# Designing a minibinder against the Prp protease

A methionine, with its long and flexible side chain, lies on one of the strands at this site, in the company of valines, lysines and an aspartate. The target is the ribosomal processing cysteine protease Prp from an Oscillospiraceae bacterium, and the binder is a helical protein of 78 residues. Nothing here is measured: every structure and every effect on binding is a prediction.

Target sequence: MTVICFLMREDVIIGFDMKGHSGAGKKGSDIVCAAISSAAYMTVNTITDVLAVKAQVEVSDGSMKLLVGSGDAEKCAATLKGFMLHMKQLARQKPHNIKIMTVNSGKEHYYA

Starting binder: VSARERLLRSAAREAARLYGPDAARDAYRYFRRAYDQGRNLDDEDERADVLVDLAQRLSERYPGAEASPVDFVMRVLQ

Predicted complex (target, then binder):
Amino acid sequence: MTVICFLMREDVIIGFDMKGHSGAGKKGSDIVCAAISSAAYMTVNTITDVLAVKAQVEVSDGSMKLLVGSGDAEKCAATLKGFMLHMKQLARQKPHNIKIMTVNSGKEHYYA
Amino acid sequence: VSARERLLRSAAREAARLYGPDAARDAYRYFRRAYDQGRNLDDEDERADVLVDLAQRLSERYPGAEASPVDFVMRVLQ
């Protein structure tokens, strides 16, 4: 199971935090993992290399986190909305493998 | 001890650790409400869905906490 949390601030996506494996459990279940990873890397690479936004990015096995500053959120909005829409549509097809949360941030100081 | 009970105990413990003692009570009440409303908590996928919903509600109720909802879910499932 992959859990993806989109971080919202005033209706604008400022980042995401995702962890876990798809949990499809079978040989060949990597299709779900591959679809998630491909969309996530496209999102991150677009923000960092195409839009040239300095984002906080953390990647490890089974984990990816991205956070953009409030001043850059508008530049990244279409890219992050596209990623959220894509993941929501994939989760509708794979509801046991992908769980999505959306969290409205009331605090700007998650990272001191 | 059932899988449902193990999950509930783990969720309450992690809620208290990340969000404070009131959140443990919130976790207990949320799972009890889900059970009373006919959710099939013997089903692994249904338990995961309830846990994810709980994580969102805790984040909304305790916005000052420095806890990640994803970390909460992953720790409870571990």
């Amino acid at each position: 199971m992959t859990v993806i949390c989109f971080l919202m601030r005033e209706d604008v996506i400022i980042g995401f935090d995702m962890k876990g494996h798809s949990g499809a459990g079978k040989k060949g279940s990597d299709i779900v993992c591959a679809a998630i990873s491909s969309a996530a890397y496209m999102t991150v690479n677009t923000i960092t290399d195409v839009l040239a936004v300095k984002a906080q990015v953390e990647v490890s096995d089974g984990s990816m986190k991205l956070l953009v500053g409030s001043g850059d959120a508008e530049k990244c909005a279409a890219t992050l909305k596209g990623f959220m829409l894509h993941m929501k549509q994939l989760a509708r097809q794979k509801p046991h493998n992908i769980k999505i949360m959306t969290v409205n941030s009331g605090k700007e100081h998650y990272y001191a | 001890v059932s899988a449902r009970e193990r999950l509930l105990r783990s969720a309450a413990r992690e809620a208290a650790r990340l969000y404070g003692p009131d959140a443990a009570r919130d976790a207990y009440r949320y799972f009890r409400r889900a059970y009373d409303q006919g959710r099939n908590l013997d089903d692994e996928d249904e338990r995961a869905d309830v846990l994810v919903d709980l994580a969102q509600r805790l984040s909304e109720r305790y916005p000052g906490a420095e806890a990640s909802p994803v970390d909460f879910v992953m720790r409870v499932l571990q």

Each trial edits the incumbent, the best design so far, and is compared with it. Edited residues always belong to the binder.

## Helices 3 and 4 against the target's strands

Problem: In helix 4, Val70 nestles among the target's Val3, Cys5, Asp17 and Lys19, while Asp71 forms a salt bridge with Lys19. What verdict would you give V70R with D71Y?

Solution: Very unfavourable; predicted binding drops sharply, and the variant cannot be placed reliably. Arginine may be too long for the valine's niche, and tyrosine cannot form the salt bridge, but their effects are not separated.

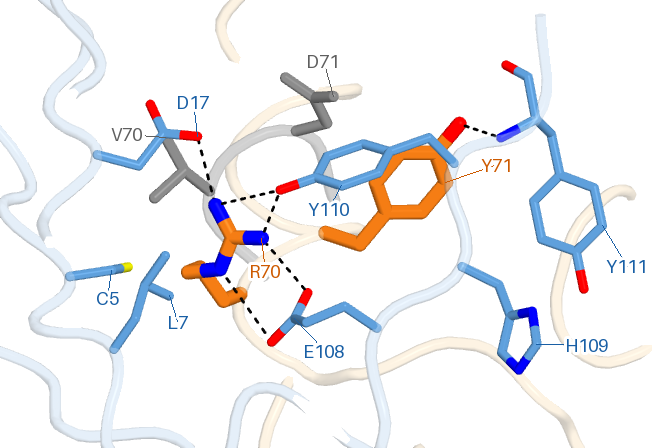
V70R and D71Y near the target's Cys5, Asp17 and His109, with old side chains gray, new ones orange and target residues blue. Each close-up shows one of several predicted models, with close polar atoms joined by dashes; the text goes by what most predictions agree on, which may be fewer bonds.

Problem: In helix 3, Ala48 touches the target's Met1, and Gln56 lies against Met101 while hydrogen bonding to the Thr102 backbone. Would you expect A48M with Q56L to destabilise the complex?

Solution: Yes, it is predicted to be greatly destabilised, with no dependable binding arrangement. Leucine's side chain cannot make the hydrogen bond, and methionine may crowd the space that alanine fits. Either could be responsible.

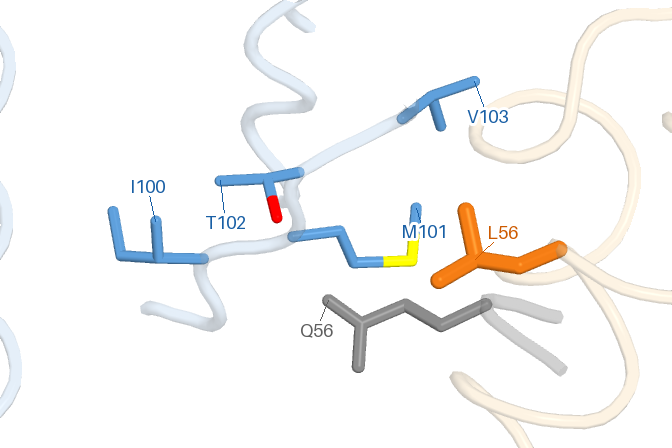
Q56L beside the target's Met101, Thr102 and Val103.

Problem: Asp45 in helix 3 rests on the target's His96, hydrogen bonds to it and forms a salt bridge with Lys99. Met74 in helix 4 touches Val3 and Lys19. Is the D45W, M74Q variant predicted to bind more strongly?

Solution: No, it appears to bind far more weakly. Trp45 leans on the target's Pro95, His96 and Lys99, and Gln74 adds hydrogen bonds to the backbone of Met1 and Lys19. These gains may not repay the loss of the aspartate's polar bonds, though the glutamine could carry its own cost.

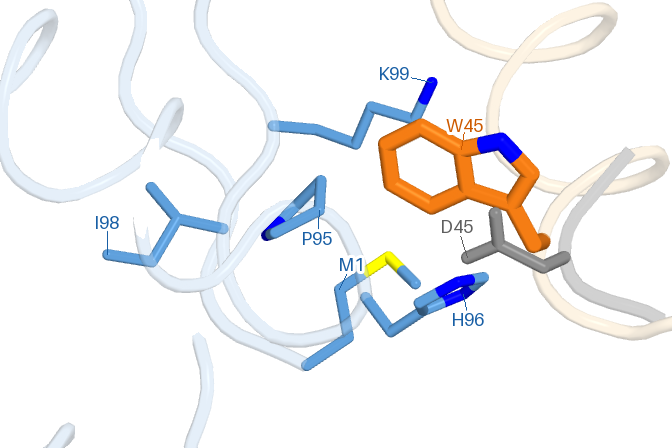
D45W beside the target's Pro95, His96 and Lys99.

Problem: Gln56 contacts the target's Met101 and the Thr102 backbone. How does Q56E compare with the incumbent in predicted affinity?

Solution: It outperforms the incumbent and replaces it, so Q56E is carried forward. Glu56 keeps the same contacts. Elsewhere, the binder's Ala48 now reaches the target's Lys99, Pro69 reaches Cys5 and Val73 reaches Val3. A side chain of nearly the same shape may let the helices settle more closely, although no new salt bridge explains the gain.

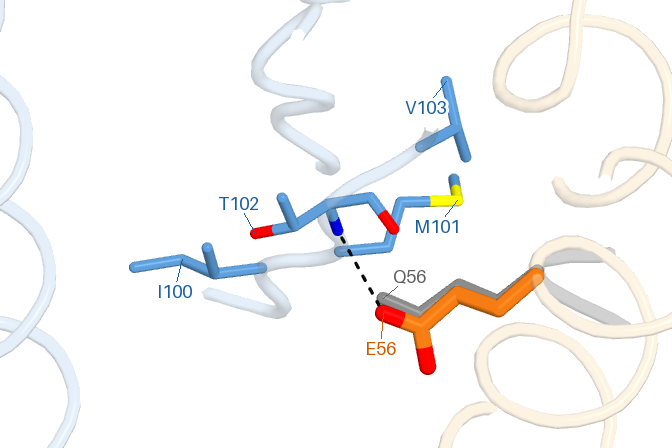
Q56E beside the target's Met101, Thr102 and Val103.

## The lysine contacts and the hydrophobic patch

Problem: Asp45 engages the target's His96 and Lys99, and Pro69, at the start of helix 4, sits against Cys5, Met101 and Val103. What consequence do D45N and P69K have for binding?

Solution: Predicted binding becomes much weaker, and the complex has no trustworthy geometry. Asparagine lacks the charge for a salt bridge, while lysine brings a charge to a hydrophobic patch. Both are plausible causes.

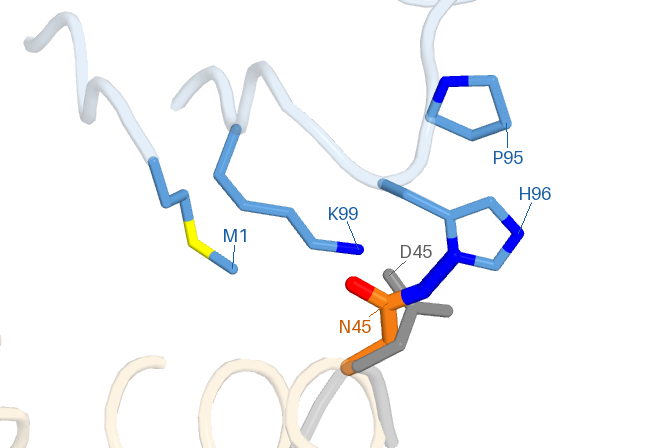
D45N beside the target's Pro95, His96 and Lys99.

Problem: Asp49 in helix 3 forms a salt bridge with the target's Lys99, as Asp71 does with Lys19. What verdict would you give D49S with D71E?

Solution: Unfavourable; predicted binding goes down. Ser49 offers Lys99 only a hydrogen bond, and Glu71 merely grazes Lys19. The contacts that arrive with Q56E disappear, while the binder's Met74 and Leu77 reach the target's Gly20 and Met1. The lost salt bridges are a likely cause, and keeping a negative charge at position 71 does not by itself preserve the pairing.

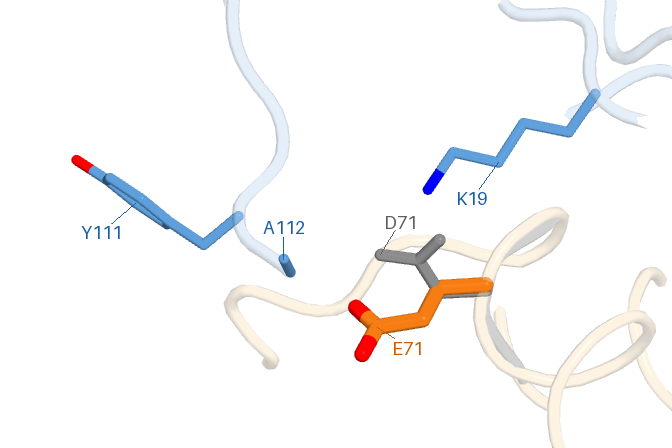
D71E near the target's Lys19 and Tyr111.

Problem: Asp49 pairs with the target's Lys99, and Val70 fits among Val3, Cys5, Asp17 and Lys19. Would you expect D49Y with V70F to destabilise the complex?

Solution: Yes, severe destabilisation is predicted, and the binder finds no convincing seat. The tyrosine gives up a salt bridge, and the phenylalanine ring may overfill the valine's niche. Neither edit can be blamed alone.

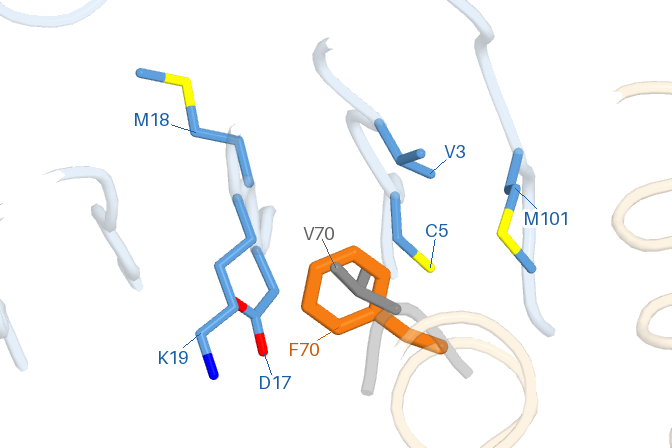
V70F among the target's Val3, Cys5, Asp17 and Lys19.

Problem: Val52 and Glu56, a turn apart in helix 3, both touch the target's Met101, and Glu56 also bonds to the Thr102 backbone. Is the V52W, E56F variant predicted to bind more strongly?

Solution: No, it appears far weaker, and its position on the target is uncertain. Aromatic rings often suit methionine, but here they probably demand too much room. Phenylalanine also forfeits the hydrogen bond.

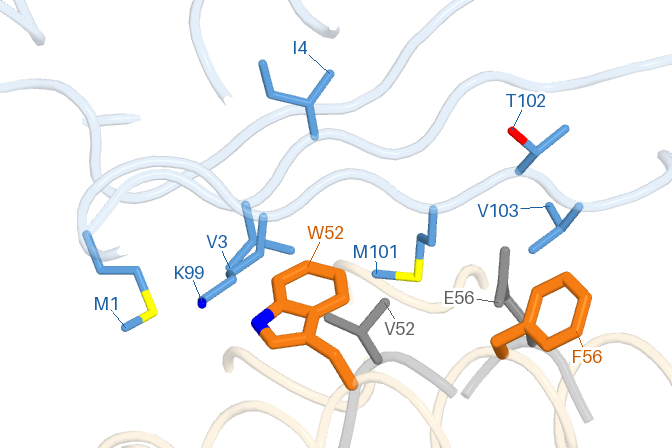
V52W and E56F, laid onto the earlier design's pose, near the target's Lys99, Met101 and Thr102.

## The ends of helix 3, the loop and the scaffold

Problem: Asp45 hydrogen bonds to the target's His96 and pairs with Lys99. How does D45R compare with the incumbent in predicted affinity?

Solution: It falls far short. Arg45 lies against the target's Pro95 and His96, but loses the hydrogen bond and puts a positive charge close to Lys99. The binder's Pro69 also leaves Cys5. This single edit shows that position 45 matters, probably because an attraction becomes a repulsion.

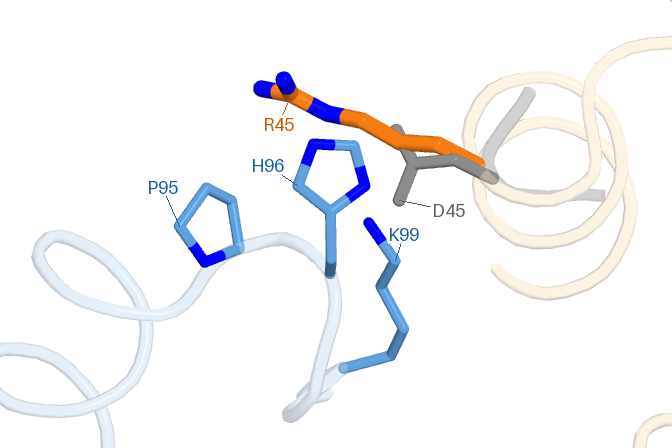
D45R beside the target's Pro95, His96 and Lys99.

Problem: Ser59 in helix 3 touches the target's Val103, and Ser68, in the loop before helix 4, hydrogen bonds to Asp17. What consequence do S59L and S68Y have for binding?

Solution: Predicted binding becomes much weaker. Leu59 still meets Val103, but Tyr68 finds no lasting partner, and the binder's Pro69 loses the target's Cys5 and Val103. Larger side chains at these positions may lever the start of helix 4 off the surface.

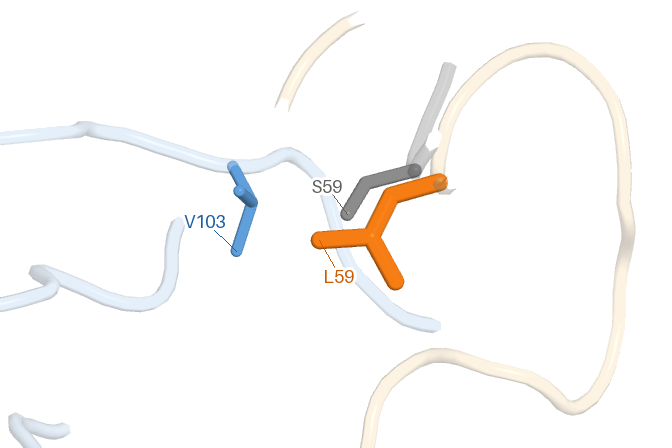
S59L beside the target's Val103.

Problem: Phe31 in helix 2 and Arg57 in helix 3 make no persistent contact with the target. What verdict would you give F31L with R57L?

Solution: Favourable; predicted binding goes up, and both edits join Q56E in the new incumbent. Neither leucine engages the target, so the contacts do not explain the result. Leucine favours helices and might steady the binder's fold, but that is conjecture, and neither edit is tested alone.

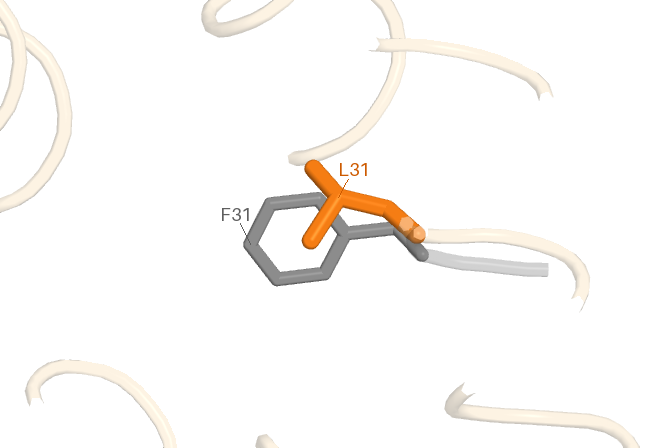
F31L, with no target residue close enough to be drawn.

Problem: Ser68 hydrogen bonds to the target's Asp17. Would you expect S68Y on its own to destabilise the complex?

Solution: Yes, the complex is predicted to be less stable. Tyr68 only brushes the target's Asp17, Lys65, His109 and Tyr111, while the binder's Met74 picks up Lys19. Tyrosine has a hydroxyl too, but probably holds it too far out to replace the serine's bond. The drop is smaller than with S59L present, though the incumbent has also changed.

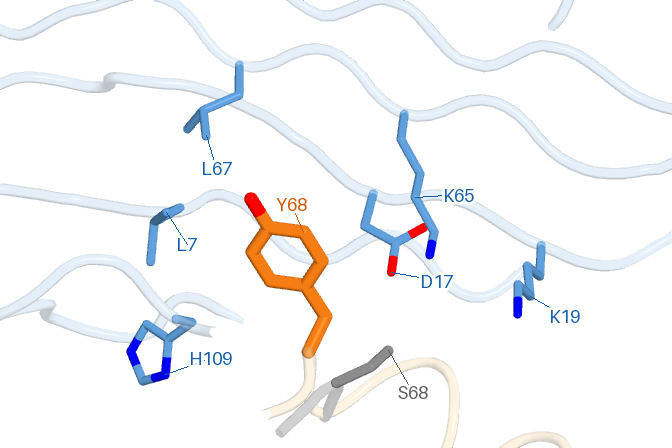
S68Y near the target's Asp17, Lys65 and His109.

Problem: Asp45 binds the target's His96 and Lys99, while Gly64 in the loop has no regular target partner. Is the D45V, G64Y variant predicted to bind more strongly?

Solution: No, it appears to bind more weakly. Val45 touches the target's Pro95 and His96 without polar bonds, Tyr64 skims His109, and the binder's Pro69 loses Cys5. Every replacement tried at position 45 removes the salt bridge, which makes that loss a likely contributor, though the tyrosine may share the blame.

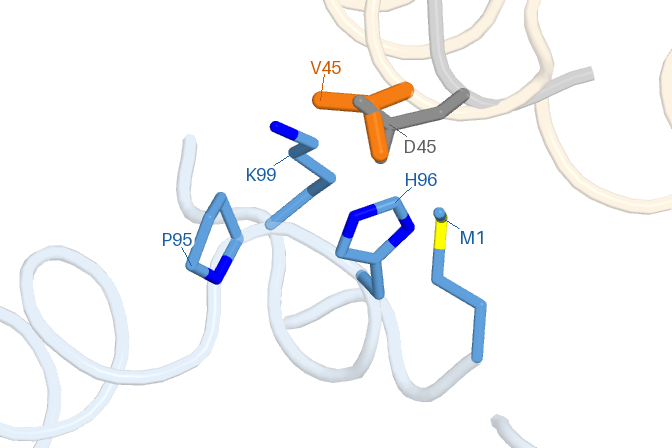
D45V beside the target's Pro95, His96 and Lys99.

## Around the target's Met101 and Val3

Problem: Val52 and Glu56 flank the target's Met101, with Glu56 bonded to the Thr102 backbone. How does V52Y with E56F compare with the incumbent in predicted affinity?

Solution: It falls far short, and no credible docked structure emerges. As with the tryptophan version, crowding and a lost hydrogen bond are plausible reasons. Both variants contain E56F, so neither reveals what position 52 tolerates alone.

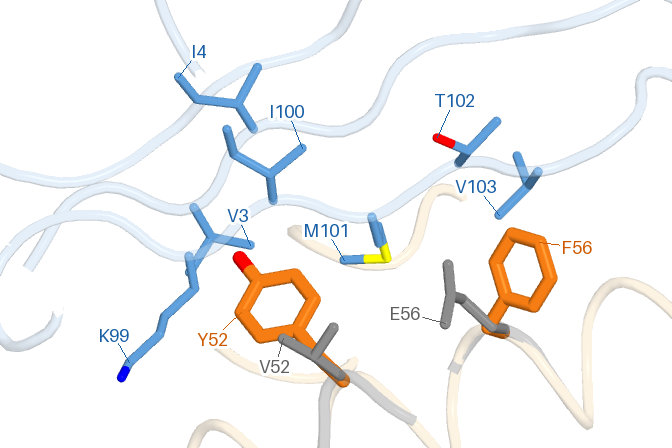
V52Y and E56F, laid onto the earlier design's pose, near the target's Lys99, Met101 and Thr102.

Problem: Val70 sits among the target's Val3, Cys5, Asp17 and Lys19. What consequence does V70I have for binding?

Solution: Predicted binding becomes weaker. Ile70 trades the target's Cys5 for Met18. The binder's Ser68 loses its bond to Asp17, and Pro69 comes away from Cys5 and Met101. Even one extra carbon seems to displace the neighbours, suggesting a tight niche, which also fits the arginine and phenylalanine variants.

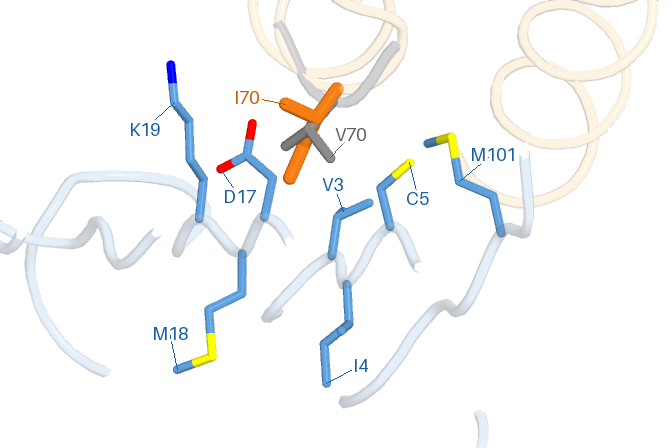
V70I among the target's Val3, Cys5, Asp17, Met18 and Lys19.

Problem: Glu56 touches the target's Met101 and bonds to the Thr102 backbone. What verdict would you give E56Q, which restores the starting residue?

Solution: Neutral; predicted binding is about flat, and the incumbent keeps Glu56. Gln56 makes the same contacts, though the binder's Val73 slips off the target's Val3. The earlier advantage of glutamate does not recur with Leu31 and Leu57 present, so the shared shape and hydrogen bond may matter more than charge.

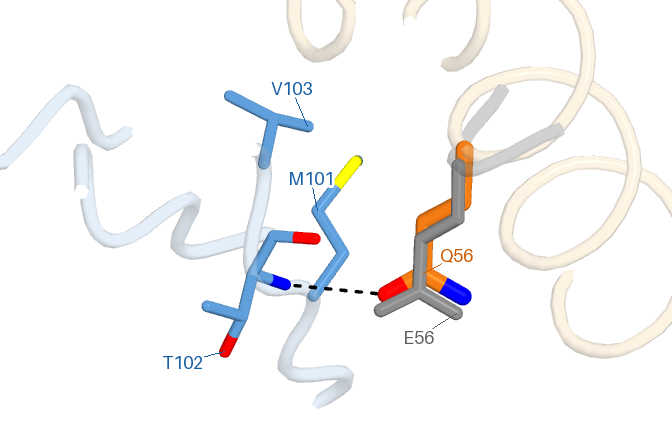
E56Q beside the target's Met101, Thr102 and Val103.

Problem: Glu56 contacts the target's Met101 and Thr102, and Glu66 in the loop lightly touches His109. Would you expect E56M with E66S to destabilise the complex?

Solution: Yes, it is predicted to be much less stable. Met56 stays against Met101 but loses the hydrogen bond, Ser66 has no stable partner, and the binder's Val73 leaves the target's Val3. The missing bond fits the leucine and phenylalanine variants too, although each of these also carries a second edit.

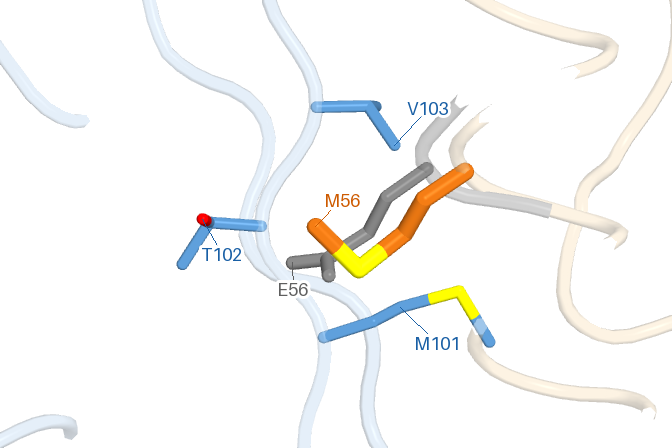
E56M beside the target's Met101, Thr102 and Val103.

## What the site asks of a binder

The best design carries F31L, Q56E and R57L. It is predicted to bind far better than the start, with a confidently modelled interface.

Final binder: VSARERLLRSAAREAARLYGPDAARDAYRYLRRAYDQGRNLDDEDERADVLVDLAELLSERYPGAEASPVDFVMRVLQ

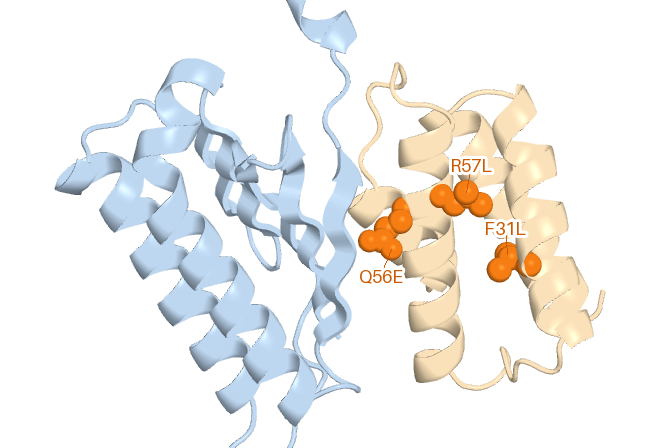
The final complex, with the target pale blue, the binder pale orange and the side chains that differ from the start as orange spheres.

The predictions favour compact side chains over the target's hydrophobic patch. The binder's Val52 and Ala55 meet Met101, Ser59 meets Val103, and Pro69 spans both along with Cys5. Val73 and Met74 cover the target's Val3, and position 70 prefers valine even to isoleucine.

Around that patch, they favour aspartates at binder positions 45 and 49 facing the target's Lys99, and at 71 facing Lys19. Serine at 68 suits the target's Asp17, and glutamate or glutamine at 56 suits the Thr102 backbone. The evidence is most direct for positions 45, 68 and 70, where single edits lower predicted binding.

The changes to avoid are a positive charge beside the target's Lys99, extra bulk at binder positions 68 and 70, and, less certainly, hydrophobic replacements for the polar partners. What the predictions reward is an interface that keeps its close fit and polar bonds, with room for improvement at positions that never touch the target.